# Reading a minibinder's interface with a Lacibacter lipocalin-like protein

A methionine lies on a strand of this lipocalin-like protein from Lacibacter, with aromatic side chains nearby. Facing it are two helices of a 63-residue minibinder.

Target: MKKLTQLKSHLLFAVLFSVTIASCKKDTTQTAKNIQGLWVGTIGNSSSSGVPYSLAIKSDGKITFEGYAGNVYHFGVGTWTLSANTFTANVTTMYGISSNVGVQQRLTATFNPSNGTLTNGTYVNVNPANDNGTFAVTKVY

Starting binder: MKIKLTEEQAYALAEYIMENPSFTQAQRRELLRAAYELSKGIDVEVSEETEKTIKEFLEELEK

In silico complex, binder last:
Amino acid sequence: MKKLTQLKSHLLFAVLFSVTIASCKKDTTQTAKNIQGLWVGTIGNSSSSGVPYSLAIKSDGKITFEGYAGNVYHFGVGTWTLSANTFTANVTTMYGISSNVGVQQRLTATFNPSNGTLTNGTYVNVNPANDNGTFAVTKVY
Amino acid sequence: MKIKLTEEQAYALAEYIMENPSFTQAQRRELLRAAYELSKGIDVEVSEETEKTIKEFLEELEK
């Protein structure tokens, strides 16, 4: 029977793959950066700018934010998705200035996995649609 | 109110509050602030209705 010949052929392929993997796979591209982590920066609109803002992007599709609108601490929670390079999140304020509690916002930004950045951050208020603006954050860890 | 919520319980409560159309805006604000404060170990003074809502929610989660 011809099983020995077939085994030799498989062993040769395995050796070639091992050498190639060792040489090439150490090589050129870094692992793509992960969007998950703590992002810190600012948020604002036409009436206010430079408001401290942070996002904690978590592995289970959950997100939290912190901010200091009107110099009052705010905290909120929600969900996020990444589709291609588009980051989207839907968040609700749980704590803050009374009129802001329960406000829902949609966040969007462009994620670049090669350098781990979020750019073109925007937000809109949803229900009520009474505010919109921008955010700029940098990953801290 | 002296119940401590985990962060997961507080986030689930927040989702429940926002998805339930029977709550008034004032009820939502009180419930959301309570969910946050209880998750930080802060004792919270809330209405009897808010306390009942939170306790019933927690009982339902245990099922």

That methionine is target M94. Every mutation below is made in the binder, on the running best. All structures and binding outcomes are computed; none comes from a measurement.

## 1. A35M

Is A35M expected to bind more tightly than the starting design?

Prediction: No, less tightly. On helix 2, binder A35 only grazes target M94. With methionine, the binder has no reliable placement, perhaps because the longer side chain lacks room.

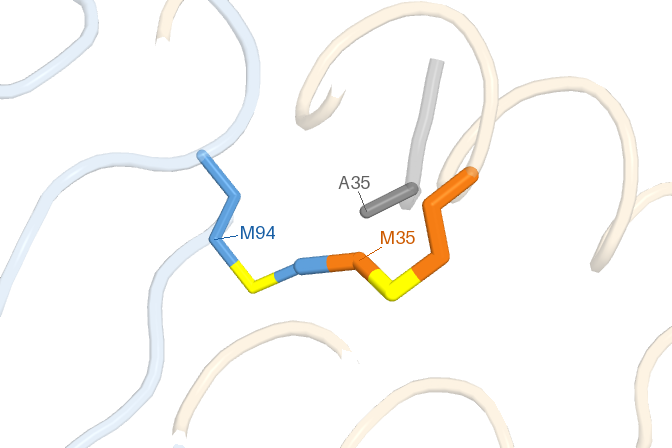
A35M beside target M94, with the old side chain gray, the new one orange and the target's residues blue. In every panel, a dashed line is a polar contact in that particular model; some don't hold up in repeat predictions, and the text doesn't count them.

## 2. Y36V

Compared with the running best, does Y36V improve modelled binding?

Prediction: No, binding declines sharply. Binder Y36, on helix 2, rests against target F75, M94 and Y95. Valine probably cannot span this hydrophobic patch, and the docking becomes uncertain.

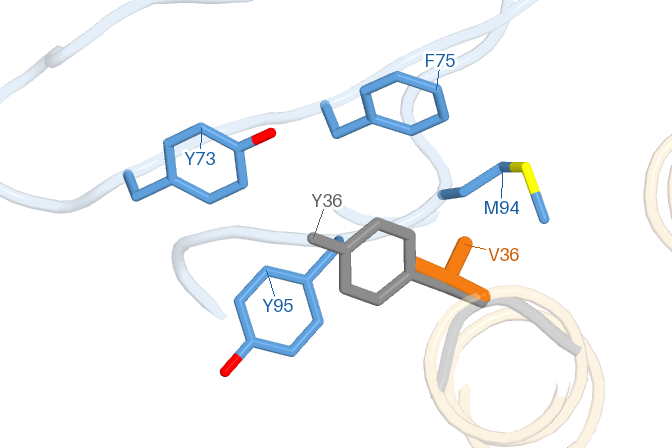
Y36V overlaid on the earlier pose, with target F75, M94 and Y95.

## 3. Y11D and L32Y

Would Y11D with L32Y make predicted binding worse or better?

Prediction: Far worse. On helix 1, binder Y11 covers target T64, F75 and V77; on helix 2, binder L32 meets target M94 and V101. No dependable pose emerges, and lost ring packing or added bulk could be responsible.

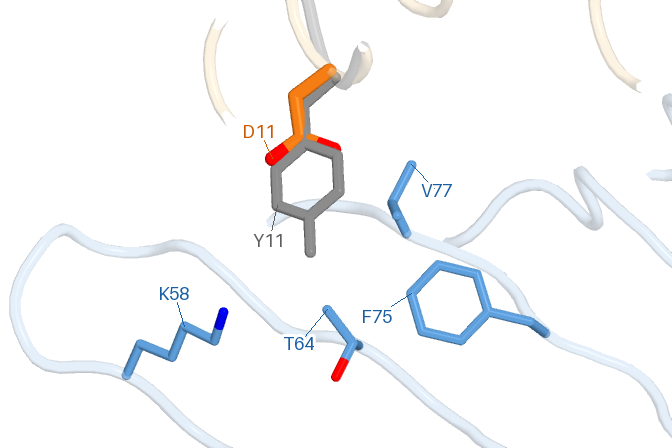
Y11D overlaid on the earlier pose, with target T64, F75 and V77.

## 4. Y36S and E37A

Is the design with Y36S and E37A predicted to bind more tightly?

Prediction: No, less tightly. Both original side chains lean on target Y95, and shortening them leaves the binder's position unresolved. The lost ring is a plausible cause, given Y36V, but alanine may contribute.

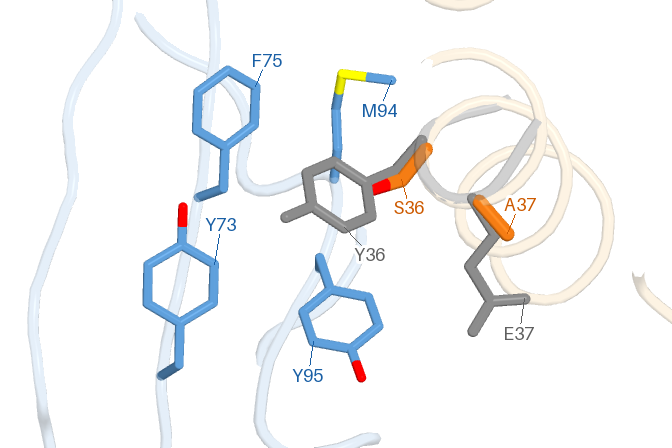
Y36S and E37A overlaid on the earlier pose, with target F75, M94 and Y95.

## 5. A10L

Does A10L improve computed binding over the running best?

Prediction: Yes, binding improves. Binder A10, on helix 1, scarcely reaches target M94, whereas leucine settles against target F75 and M94, probably filling a hydrophobic gap. Binder Y11 also gains contact with target K62, while binder Y36 parts from target M94. A10L is carried forward.

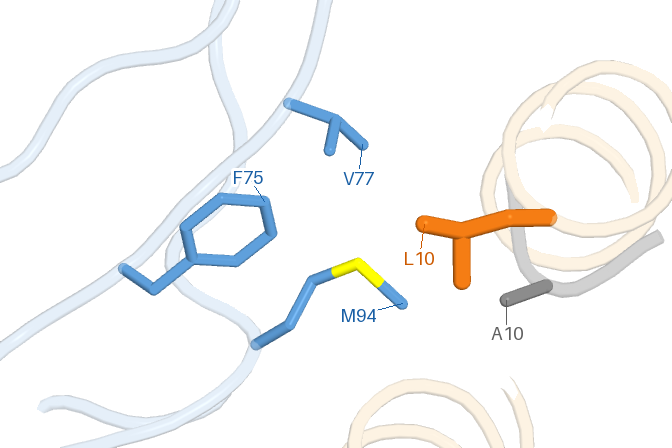
A10L beside target F75, V77 and M94.

## 6. Y11D

Would Y11D alone make the running best a worse or better predicted binder?

Prediction: Far worse. Binder Y11 now lies across target K62, T64 and V77. Aspartate yields no trustworthy pose, suggesting that a short, charged group cannot replace the ring, even near a lysine.

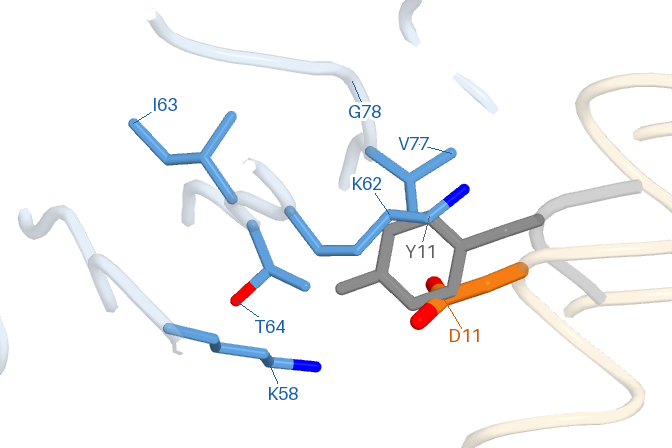
Y11D beside target K62, T64 and V77.

## 7. Y11E

Should we expect Y11E to bind more tightly than the running best?

Prediction: No, less tightly. Glutamate reaches farther than aspartate, yet the placement is again doubtful. Target K62, T64 and V77 seem to prefer a broad nonpolar face to an acid.

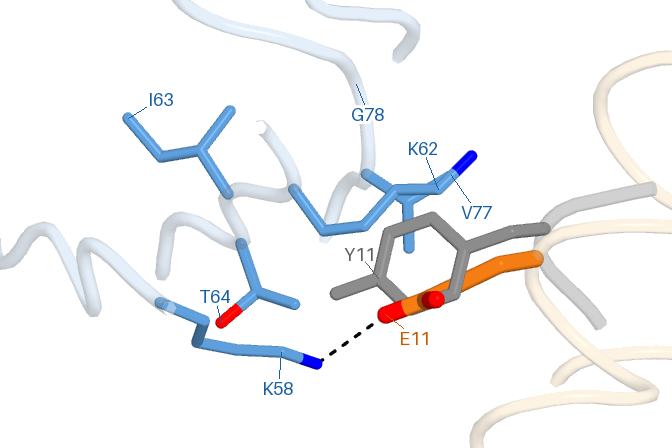
Y11E beside target K62, T64 and V77.

## 8. E37G

Against the running best, does E37G show improved modelled binding?

Prediction: No, binding declines. Binder E37 just brushes target Y95, and glycine keeps no lasting contact. So small a loss explains little; glycine's flexibility may also destabilize helix 2.

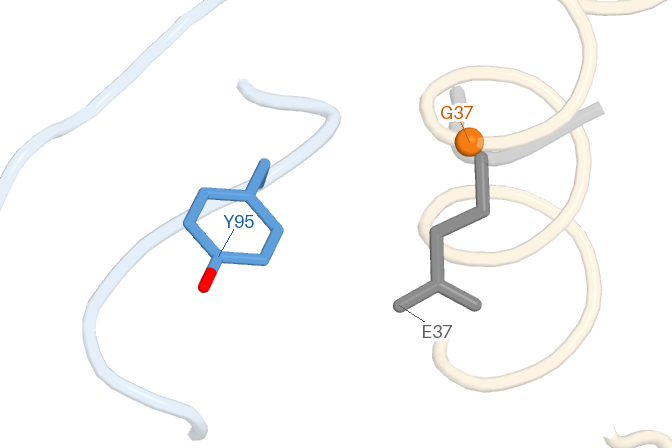
E37G beside target Y95.

## 9. E7K

Suppose we make E7K: is predicted binding worse or better?

Prediction: Far worse. Binder E7, on helix 1, forms a salt bridge with target K58. Reversing the charge likely turns attraction into repulsion, and no convincing complex remains.

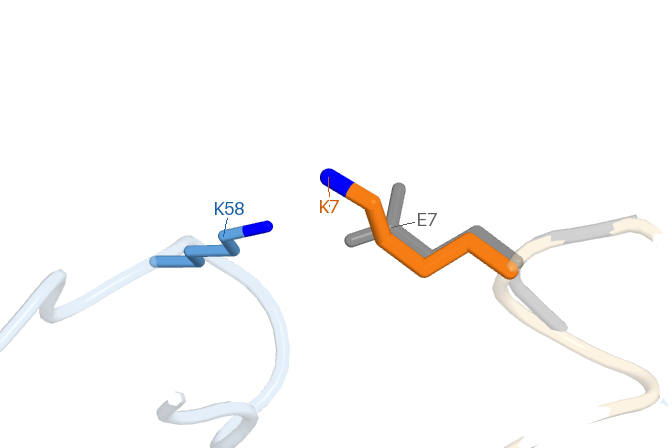
E7K overlaid on the earlier pose, with target K58.

## 10. R29K

Is R29K computed to bind more tightly than the running best?

Prediction: Yes, more tightly. At this helix 2 position, both arginine and lysine hydrogen-bond to the backbone of target S98 and touch target V101, so the contacts do not explain the gain. R29K is kept.

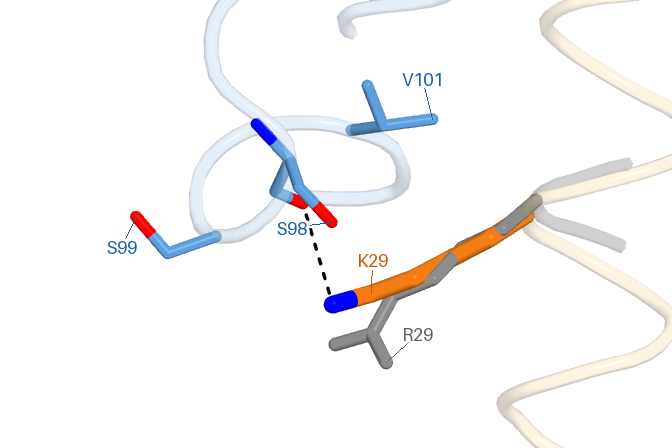
R29K beside target S98, S99 and V101.

## 11. K29P and R33K

Do K29P and R33K together improve predicted binding?

Prediction: No, binding declines. Both helix 2 positions keep their packing, but binder P29 loses the hydrogen bond to the backbone of target S98, and binder K33 loses that to target G96. Either loss could matter, as could proline's rigid backbone.

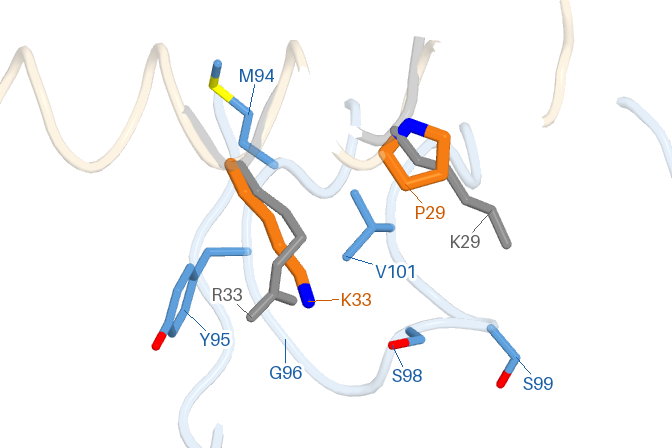
K29P and R33K beside target Y95, G96, S98 and V101.

## 12. K29L and E37Q

Would K29L with E37Q leave modelled binding worse or better?

Prediction: Far worse. Leucine's side chain cannot donate the hydrogen bond to target S98, while glutamine removes a charge beside target Y95. The pose is uncertain, and the two effects cannot be separated.

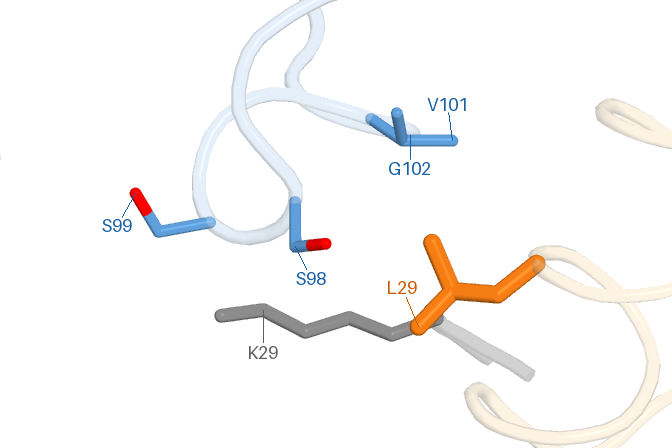
K29L beside target S98 and V101.

## 13. M18Y

Is M18Y expected to hold the target more tightly?

Prediction: No, far less tightly. Binder M18, on helix 1, fits against target T92 and Q104. Tyrosine gives no settled arrangement, possibly because a rigid ring cannot fit where flexible methionine does.

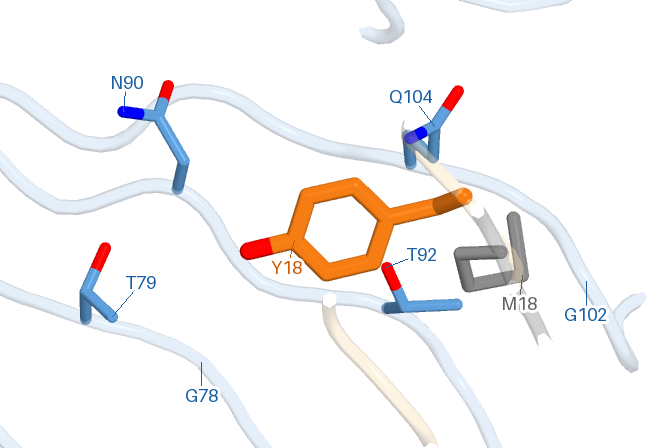
M18Y beside target T92 and Q104.

## 14. L10A

Compared with the running best, does L10A improve computed binding?

Prediction: No, binding declines steeply. Alanine gives up target F75 and only skims target M94. Binder Y11 gains a hydrogen bond to target K58 and binder Y36 regains target M94, but these apparently cannot replace leucine's packing.

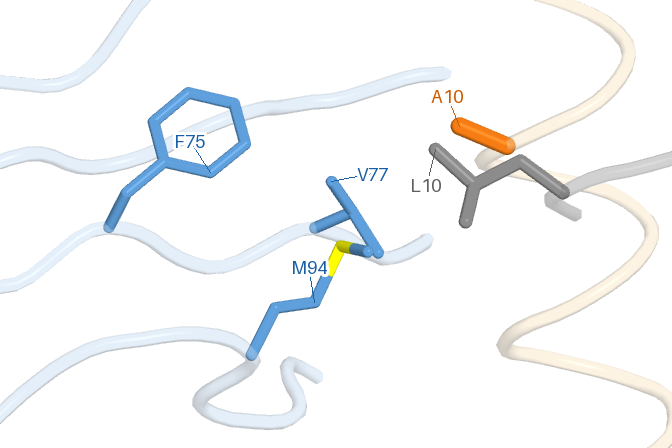
L10A beside target F75, V77 and M94.

## 15. L32F and E37Y

Would L32F with E37Y make this a worse or better predicted binder?

Prediction: Far worse. Binder F32 keeps leucine's partners and adds target T92 and G102, while binder Y37 stays against target Y95. However, binder R33 loses its backbone hydrogen bond with target M94 and its contact with target Y95. Either new ring may push helix 2 out of place.

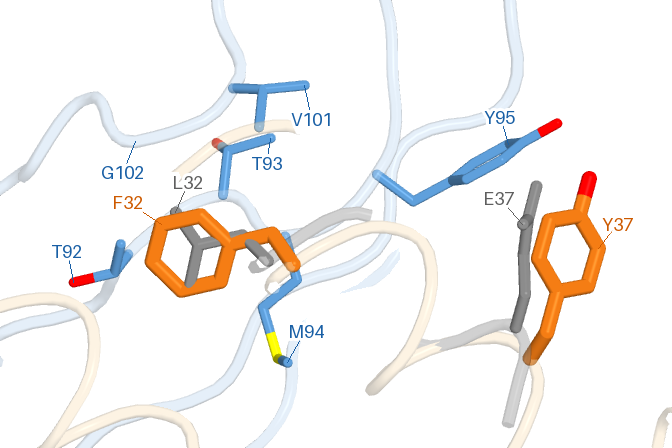
L32F and E37Y beside target T92, M94, Y95 and V101.

## 16. Y11F

Is Y11F predicted to bind more tightly than the running best?

Prediction: Yes, more tightly. Both rings contact target K62, I63, T64 and V77, which leaves the gain unexplained. Dropping the hydroxyl may make the ring easier to bury, consistent with the poor showing of acids here. Y11F is carried forward.

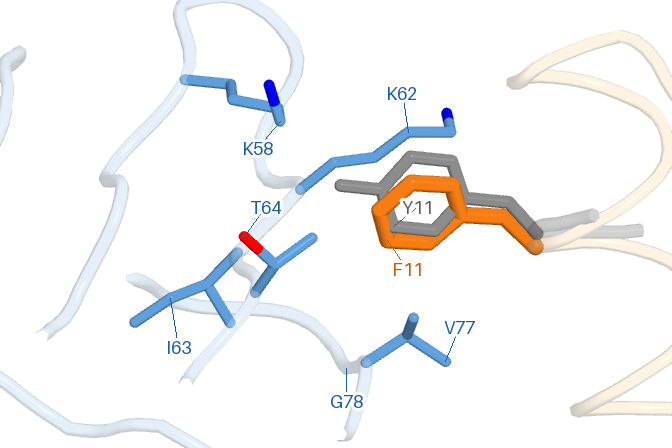
Y11F beside target K62, I63, T64 and V77.

## 17. E37L and E62A

Does modelled binding improve with E37L and E62A?

Prediction: Yes, binding improves. Binder L37 nestles against target Y95, which glutamate hardly reaches, although binder R33 loses its hydrogen bond to target G96 and its contact with target V101. Binder position 62, on helix 3, has no persistent target contact before or after. Leucine's nonpolar packing is a plausible cause, but neither mutation is tested alone. Both are kept.

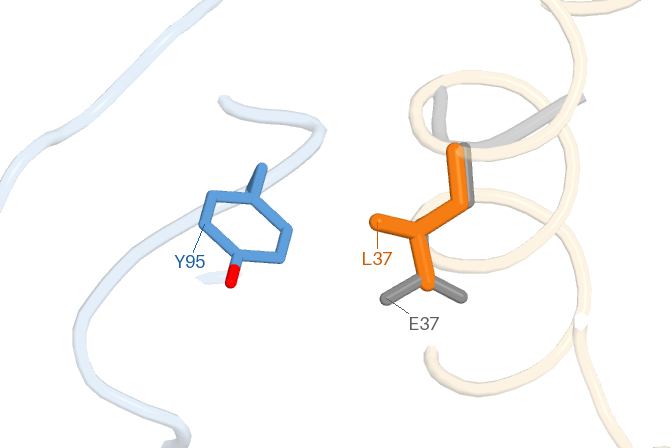
E37L beside target Y95.

## 18. E59K

Would E59K make predicted binding worse or better?

Prediction: Neither better nor worse. On helix 3, neither glutamate nor lysine steadily engages the target, which probably explains the similar result. The running best stands.

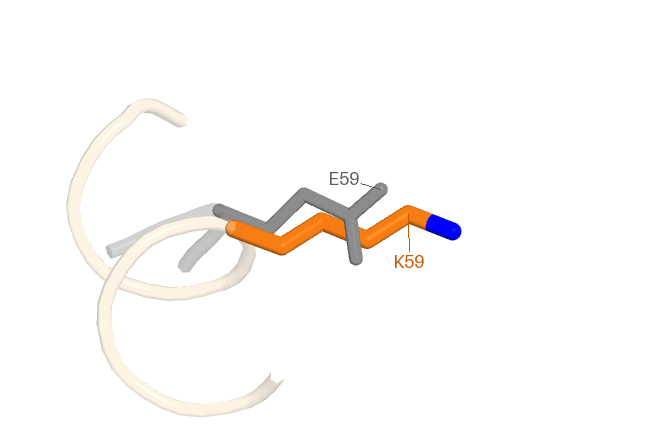
E59K, with no target residue near enough to draw.

## What this target wants

The overall best design carries A10L, Y11F, R29K, E37L and E62A. It is predicted to bind far better than the start, with a confidently modelled interface.

Final binder: MKIKLTEEQLFALAEYIMENPSFTQAQRKELLRAAYLLSKGIDVEVSEETEKTIKEFLEELAK

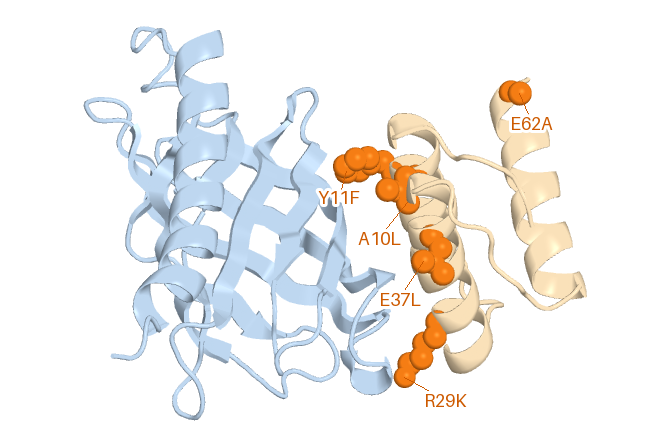
The final complex, with the target pale blue, the binder pale orange and side chains that differ from the start as orange spheres.

The predictions favor a closely fitted hydrophobic face around target M94. On helix 1, that means binder L10 against target F75 and M94, binder F11 across target K62, I63, T64 and V77, small binder A14 beside target M94, and flexible binder M18 at target T92 and Q104. On helix 2, binder L32 meets target M94 and V101, aromatic binder Y36 spans target Y73, F75 and Y95, and binder L37 adjoins target Y95.

They also favor well-placed polar partners: acidic binder E7 opposite target K58, binder K29 donating a hydrogen bond to the backbone of target S98, and binder R33 paired backbone to backbone with target M94.

The predictions discourage acids at binder position 11, charge reversal at 7, shrinking 10 or 36, glycine at 37, and extra bulk at 18 or 35. Rings at binder position 32 and loss of the donor at 29 also look unfavorable, though that evidence comes only from paired mutations.